The starting design is a nanobody set against a helical surface of a transcriptional regulator from the Parcubacteria group.

Target sequence: MKYKSNKEKQRAIRRLRIAAGQIQGLEKMVEEDRYCIDVLHQSLAIKEALTSFEDLILKNHFYVHVVKQMRTGDAPKAINEILSIYRLSKRK

Starting nanobody: QVQLQESGGGLVQPGGSLRLSCIASGRIFSIDDMGWFRQVPGKERTFVSGITWRTGFEYYVNSVKGRFTISRDRAKNTVYLQMNSLKPEDTAVYYCAAIEFKDLQDYWGQGTQVTVSS

Co-folded model of the target and the binder:
């Protein structure tokens, strides 16, 4: 996958680096027998970080590929890819 | 919409300590996480430590665990990085970052140089 710029690629990597750090912190919470509600809240916060990463990937896909596909007459491919992502997000 | 200002960098000997500060201003109510990244010339910024602003949950890259402590003071809109047992490999420009996950915004400070050398 191409990114709009190296800057956008680094934004995506940053989200992953943040999430990896948060997971390691969550492991420590479990090892320390931290209160279960706090562990669950932190787990949900990690999901928000990953959702942000997914949003960056999707936004970049639209900018780099979908706009080009619409301009070059490859609209069916663009529509099918968007629908594929939508269907996947609904299944969870 | 968020401005960040770092301070506290400098030159220290191996085994020494430094405390970095970062003051946030502007539309800070939407910030999810704040943290520190560092950059060595010729390489990309790498994650060091982060804190979830609302809850105070702290997290670190493995290479700094036990040596660095992140904290925040919500009344002063400030995040701190206490760096102990500094090593030459910690030498870098340290950047404060503020991240909005939903709105996909990353805010950065100007950077502060940390140099660990005898």
């Amino acid at each position: 996958m191409k990114y709009k710029s190296n800057k956008e690629k680094q934004r995506a990597i940053r989200r992953l680096r943040i999430a990896a750090g948060q997971i390691q912190g969550l492991e420590k919470m479990v090892e320390e027998d931290r209160y279960c509600i706090d562990v669950l809240h932190q787990s949900l916060a990690i999901k928000e970080a990953l959702t942000s990463f997914e949003d960056l990937i999707l936004k970049n896909h639209f900018y780099v590929h979908v706009v080009k596909q619409m301009r070059t007459g490859d609209a069916p491919k663009a529509i099918n890819e968007i629908l594929s992502i939508y269907r996947l997000s609904k299944r969870k | 919409q968020v401005q960040l200002q770092e301070s506290g960098g400098g030159l220290v000997q191996p085994g020494g300590s430094l405390r970095l500060s970062c003051i946030a201003s502007g539309r800070i109510f939407s910030i999810d996480d704040m943290g520190w990244f560092r950059q060595v010339p010729g390489k990309e910024r790498t994650f060091v430590s982060g804190i979830t602003w609302r809850t105070g949950f702290e997290y670190y890259v493995n290479s700094v665990k036990g040596r660095f402590t992140i904290s925040r003071d919500r009344a002063k809109n400030t995040v701190y990085l206490q760096m102990n047992s500094l090593k030459p490999e910690d030498t870098a420009v340290y950047y404060c970052a503020a991240i909005e996950f939903k709105d996909l915004q990353d805010y950065w400070g100007q950077g502060t140089q940390v140099t660990v050398s005898s």

Numbering runs sequentially along each chain rather than following an antibody scheme. All structures and binding effects here come from computation, not measurement.

In the binder's CDR3, F101 lies against target R15, I18, A49 and S52, L104 against S52, D55 and L56, and I99 against I18, while D106 forms salt bridges with R11, R14 and R15. In CDR2, F57 covers target Q22, G25, M29 and Q42, and Y59 covers I18, G21 and Q22. In CDR1, D33 hydrogen-bonds to target Q22, and D32 sits near the like charge of target E48. Framework residues F37, E44 and W108 also reach the target. Each mutant is built on and compared with the template, meaning the best design so far.

The D33P+F101S mutant is predicted to reduce binding greatly. It has no reliable pose, so only the old contacts can guide us. Proline cannot supply D33's hydrogen bond to target Q22, and serine removes the ring lying against I18 and A49. Either loss could be responsible.

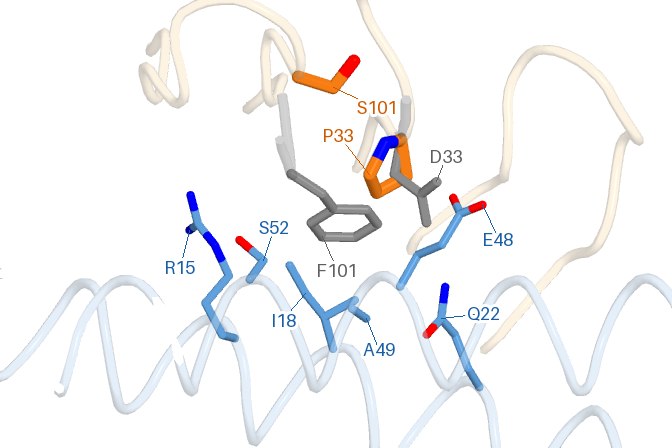
F101S and D33P laid onto the template's pose near target R15, I18, Q22 and S52, with old side chains gray, new ones orange and target residues blue. Dashes in these pictures mark polar contacts in a single prediction; the text follows the consensus of the predictions, so the two can differ.

For E58T+I99F, the computed call is improved binding, and this becomes the template. CDR2 position 58 has no steady target contact before or after. F99 meets target I18 as isoleucine did, perhaps covering that hydrophobic side chain better, while binder D106 loses its salt bridge to R14. The contacts do not explain the gain or assign it to either replacement.

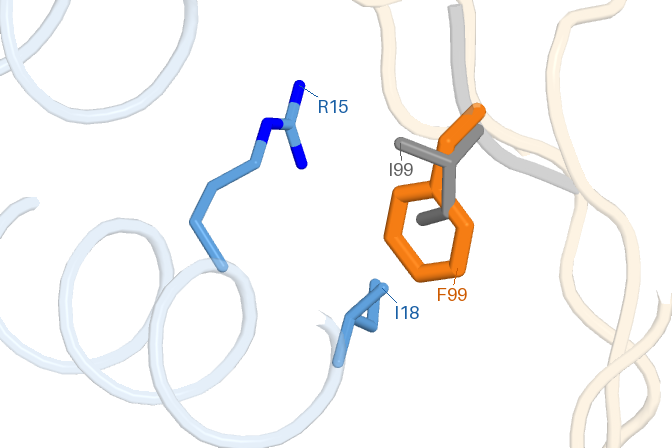
I99F beside target R15 and I18.

For this binder, F101L is predicted to hinder binding severely. The phenylalanine rests against target R15, A49 and S52, with a backbone hydrogen bond to S52, and the leucine mutant finds no dependable pose. Leucine is hydrophobic too, so the ring's size or flat shape probably matters.

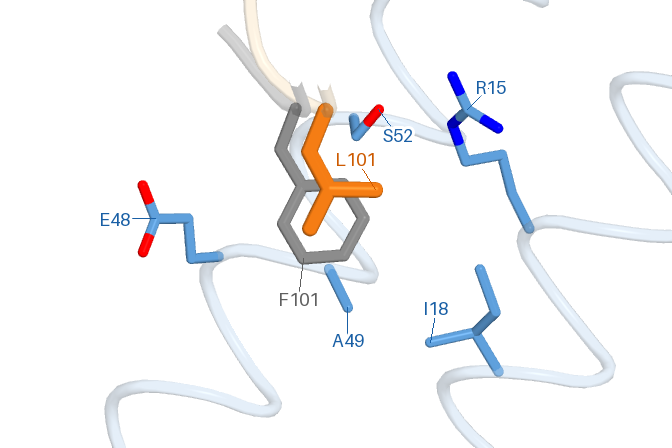
F101L among target R15, I18, E48, A49 and S52.

D33A+F101M+L104I+D106Q sharply reduces predicted binding. With no trustworthy pose, the suspects are many: the binder gives up its D33 hydrogen bond to target Q22, its F101 ring, the shape of L104, and the charge that pairs D106 with target R11 and R15.

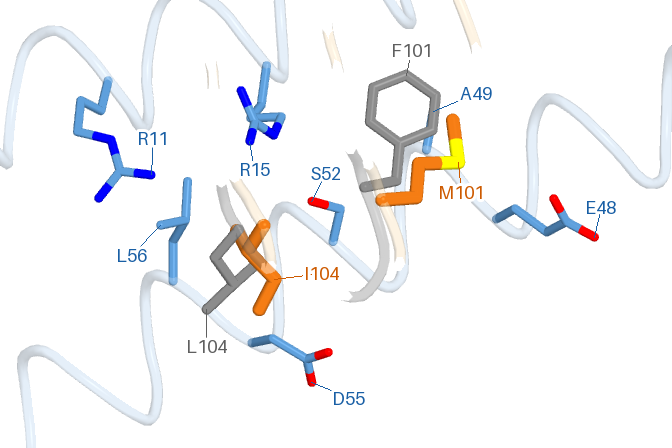
F101M and L104I laid onto the template's pose near target R11, R15, S52, D55 and L56.

With F57V, the prediction is improved binding, and the replacement is carried forward. Valine keeps the contacts with target G25, M29 and Q42 but leaves Q22. Binder T52 now hydrogen-bonds to Q22 and Q42 and nestles against Q42. The smaller side chain seems to make room for its polar neighbor, a reminder to look beyond the replaced residue.

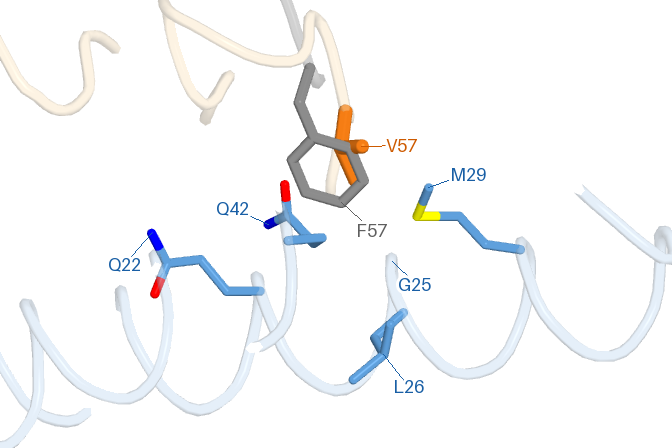
F57V with target Q22, G25, L26, M29 and Q42.

Y59I+D106T is expected to hinder binding badly. No convincing pose remains. Isoleucine lacks the flat face that Y59 lays over target I18, G21 and Q22, and neutral threonine cannot form D106's salt bridges, which in this template again include R14. The two effects cannot be separated.

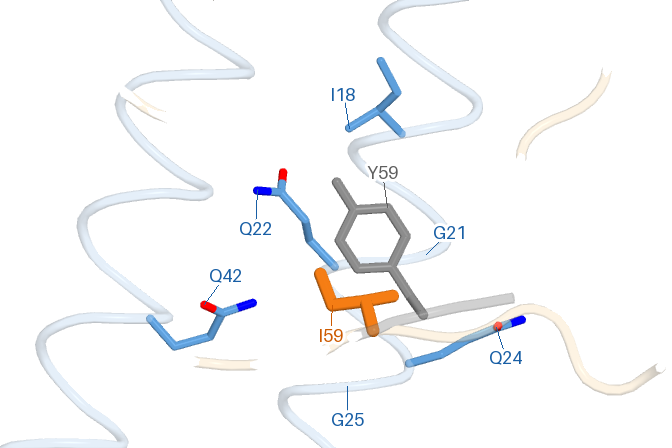
Y59I near target I18, G21, Q22 and Q24.

The T52N mutant reduces modelled binding. Threonine hydrogen-bonds to target Q22 and Q42, whereas asparagine only grazes them and A45. The template's hydrogen bond from the binder Y60 backbone to target Q24 also disappears. Polarity alone is apparently insufficient here, and the short reach of threonine's hydroxyl may be what fits.

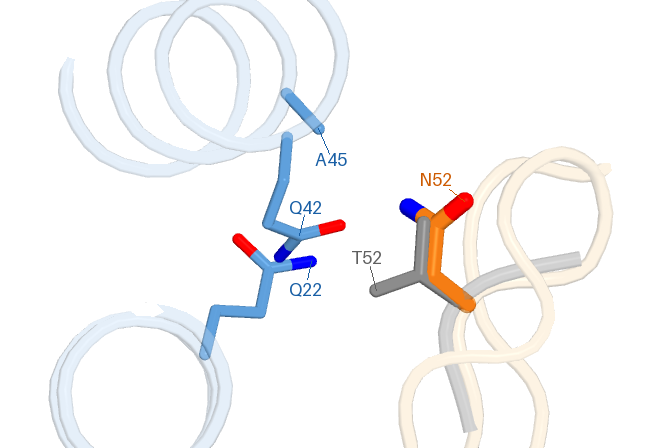
T52N beside target Q22, Q42 and A45.

For L104V+D106P, the call is greatly weakened binding in the prediction. The mutant has no credible pose. Valine offers less reach toward target S52, D55 and L56, while proline removes the charge facing the arginines. Proline also restricts the backbone, which could disturb the nearby hydrogen bond from the L104 backbone to target R11.

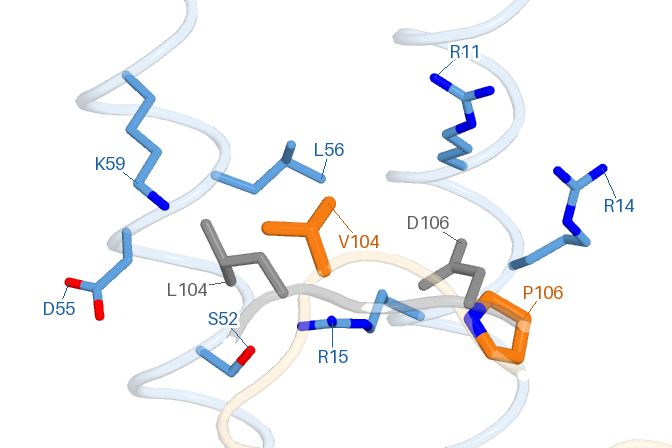
L104V and D106P near target R11, R14, R15, S52, D55 and L56.

For this binder, R54K is predicted to be about neutral, so the template stays. In CDR2, arginine hydrogen-bonds to target H41, while lysine makes no lasting contact. That bond appears to be worth little, as is common when water can replace a polar partner.

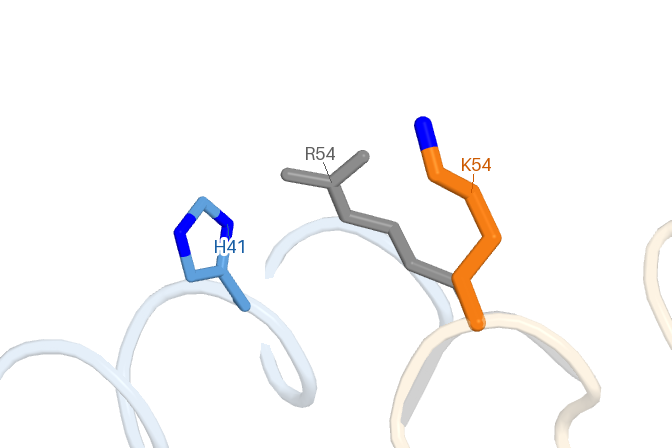
R54K beside target H41.

Y59W+F99N+K102G+D106Y causes a large fall in predicted binding. No pose can be trusted. Tryptophan enlarges the ring over target G21, asparagine puts a polar group beside I18, and tyrosine removes the charge facing the arginines. K102 has no steady contact to lose, though glycine could loosen CDR3. Any of these might contribute.

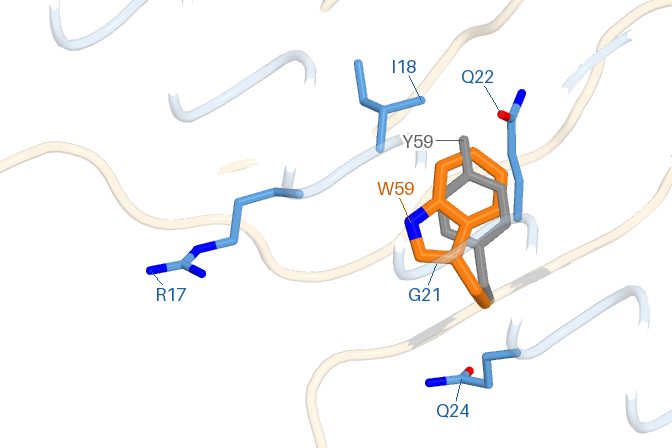
Y59W laid onto the template's pose near target R17, I18, G21, Q22 and Q24.

For D32N+R54K+T55N+E100D, the computed call is improved binding, and all four replacements enter the template. D32 has no steady contact in the outgoing template, but N32 hydrogen-bonds to target E48: an amide can donate to a carboxylate that aspartate would repel. In CDR2, N55 keeps threonine's contact with target H41 and hydrogen bond to Q42, and adds a bond to the H41 backbone. K54 again lets go of H41, and position 100 only brushes R15 either way. The asparagines are plausible sources of the gain, but neither is tested alone.

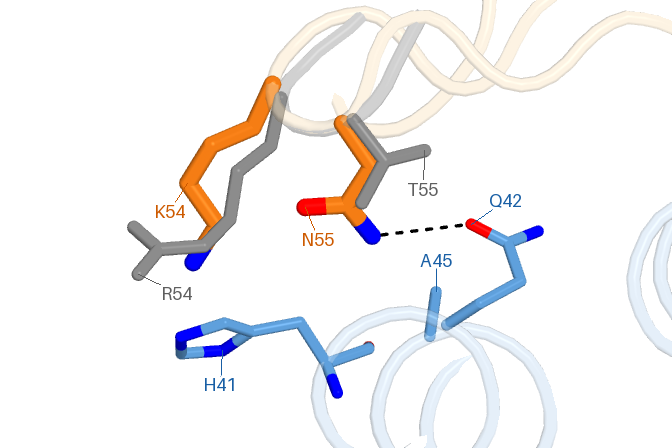
T55N and R54K with target H41, Q42 and A45.

N32K+Y59N+F101L+D106Y is predicted to hinder binding heavily. Lysine might in principle pair with target E48, but there is no reliable pose in which to check. The binder also loses the Y59 and F101 rings and the D106 charge, so this says little about lysine itself.

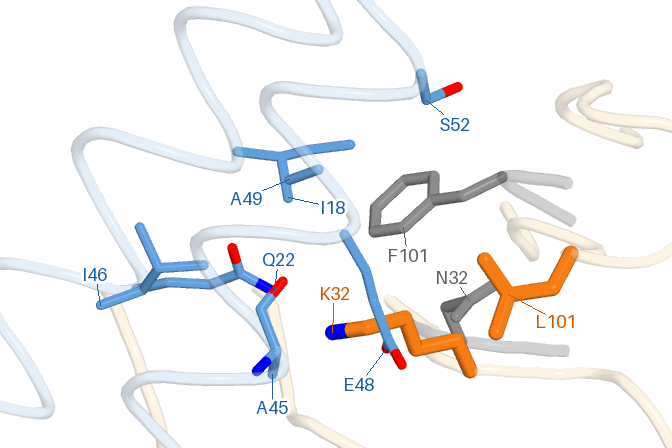
F101L and N32K laid onto the template's pose near target I18, Q22, E48, A49 and S52.

The V57G+T58R+D100L+F101L mutant strongly reduces expected binding. Its placement is uncertain. Binder T58 and D100 only skim target G25 and R15 respectively, while glycine strips away V57's contact with G25, M29 and Q42. F101L, already costly by itself in the earlier prediction, could suffice to explain the drop.

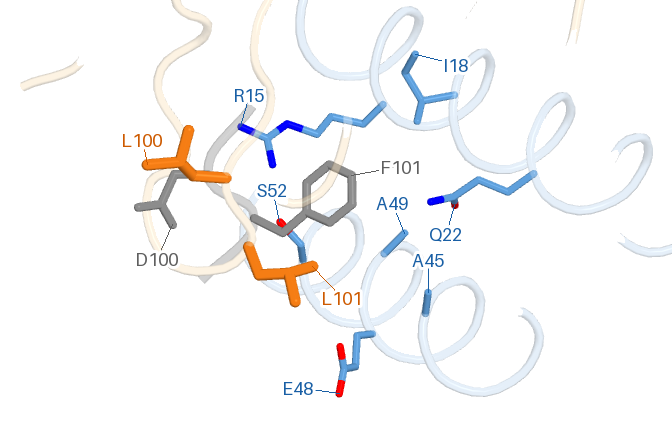
F101L and D100L near target R15, I18, E48, A49 and S52.

For F101L alone on this template, the prediction is greatly weakened binding. This time there is a pose to read. Leucine keeps target R15, A49 and S52, including the backbone hydrogen bond, but loses I18 and E48. Elsewhere, binder T52 exchanges its hold on Q42 for closer contact with Q22, and E44 leaves Q10. The ring seems to span a gap between target helices that leucine cannot fill, perhaps steadying the whole nanobody.

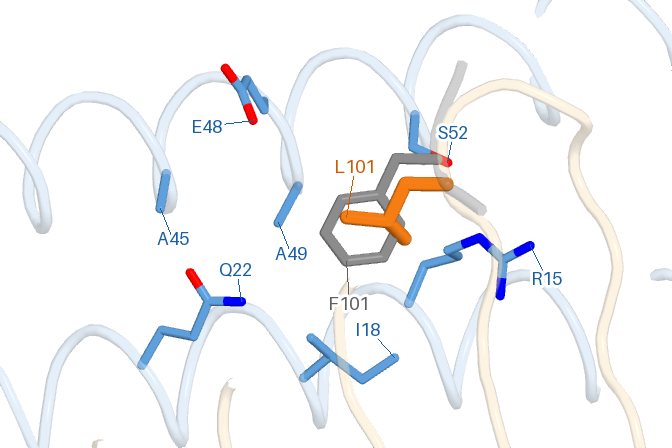
F101L with target R15, I18, Q22, A45, E48, A49 and S52.

For this binder, F99G+L104I is predicted to be very damaging. It yields no dependable pose. Glycine removes the side chain touching target I18, and isoleucine branches closer to the backbone than leucine, possibly fitting less well against S52, D55 and L56. Neither replacement is isolated.

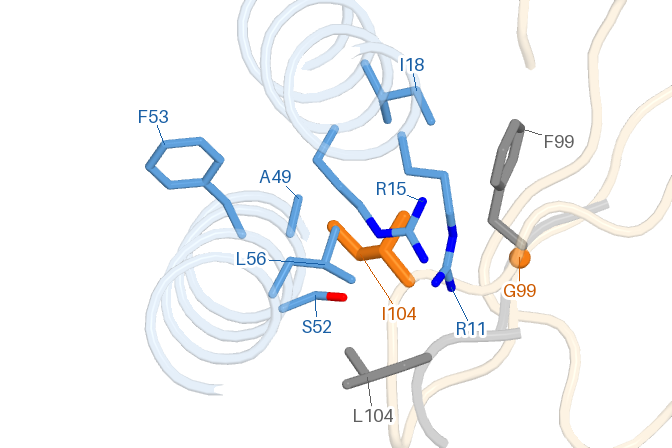
L104I and F99G laid onto the template's pose near target R11, R15, I18, S52 and L56.

T52L+V57L reduces predicted binding. L57 touches the same target residues as valine, but L52, having no hydroxyl, loses the hydrogen bonds to Q22 and Q42 and merely leans on Q22. Binder N55 also loses its hold on H41. This fits the earlier hint that position 52 needs threonine's geometry, though added bulk at 57 may contribute.

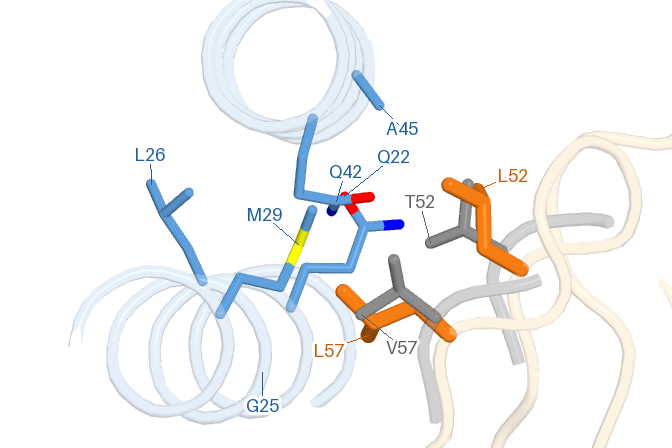
V57L and T52L with target Q22, G25, M29 and Q42.

For Y59N, the computed call is greatly weakened binding. Tyrosine covers target I18, G21 and Q22, and with asparagine no convincing pose is found. Because glycine has no side chain, G21 leaves a flat patch of helix that a ring can lie against, and a small amide probably leaves it uncovered.

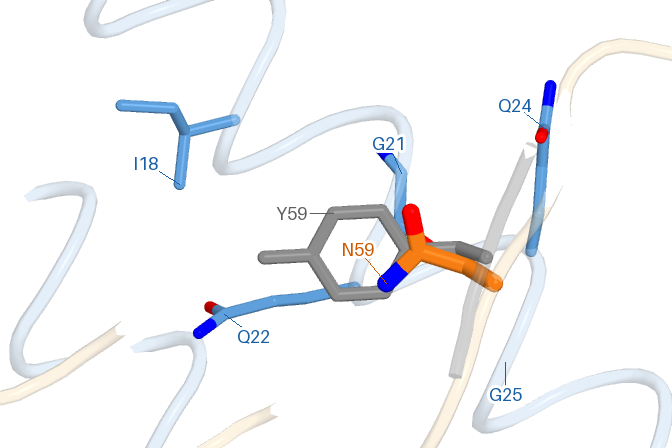
Y59N near target I18, G21, Q22, Q24 and G25.

The best design overall carries D32N+R54K+T55N+F57V+E58T+I99F+E100D. It is predicted to bind far better than the starting nanobody, with moderate confidence in the modelled interface.

Final nanobody: QVQLQESGGGLVQPGGSLRLSCIASGRIFSINDMGWFRQVPGKERTFVSGITWKNGVTYYVNSVKGRFTISRDRAKNTVYLQMNSLKPEDTAVYYCAAFDFKDLQDYWGQGTQVTVSS

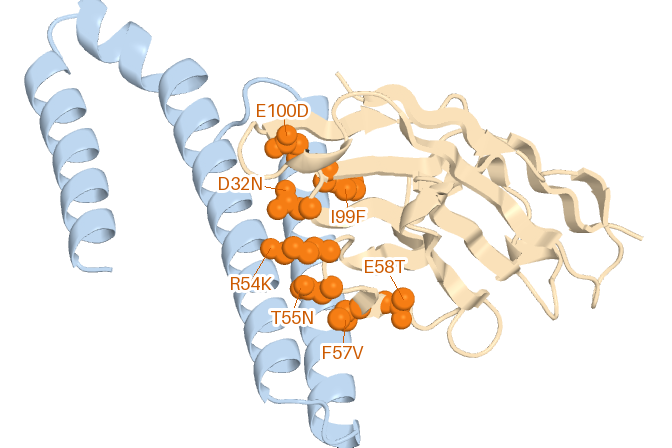
The final complex, with the target pale blue, the binder pale orange and side chains that differ from the start as orange spheres.

The predictions favor a binder with aromatic rings around target I18: F101 reaching across to A49 and S52, and Y59 lying over G21. In CDR2 they favor a compact hydrophobic residue such as V57 against G25 and M29, leaving T52 room to hydrogen-bond to Q22 and Q42. These preferences all rest on single replacements.

With evidence only from combined replacements, they also favor an acidic D106 facing R11, R14 and R15, leucine at 104 against L56, a hydrophobic F99 beside I18, D33 bonding to Q22, and neutral amides at 32 and 55 for E48 and H41. Position 54 accepts arginine or lysine. The changes to avoid are shrinking the rings at 59 and 101, restoring a bulky ring at 57, replacing T52 with a longer side chain and, more tentatively, removing the charge at 106.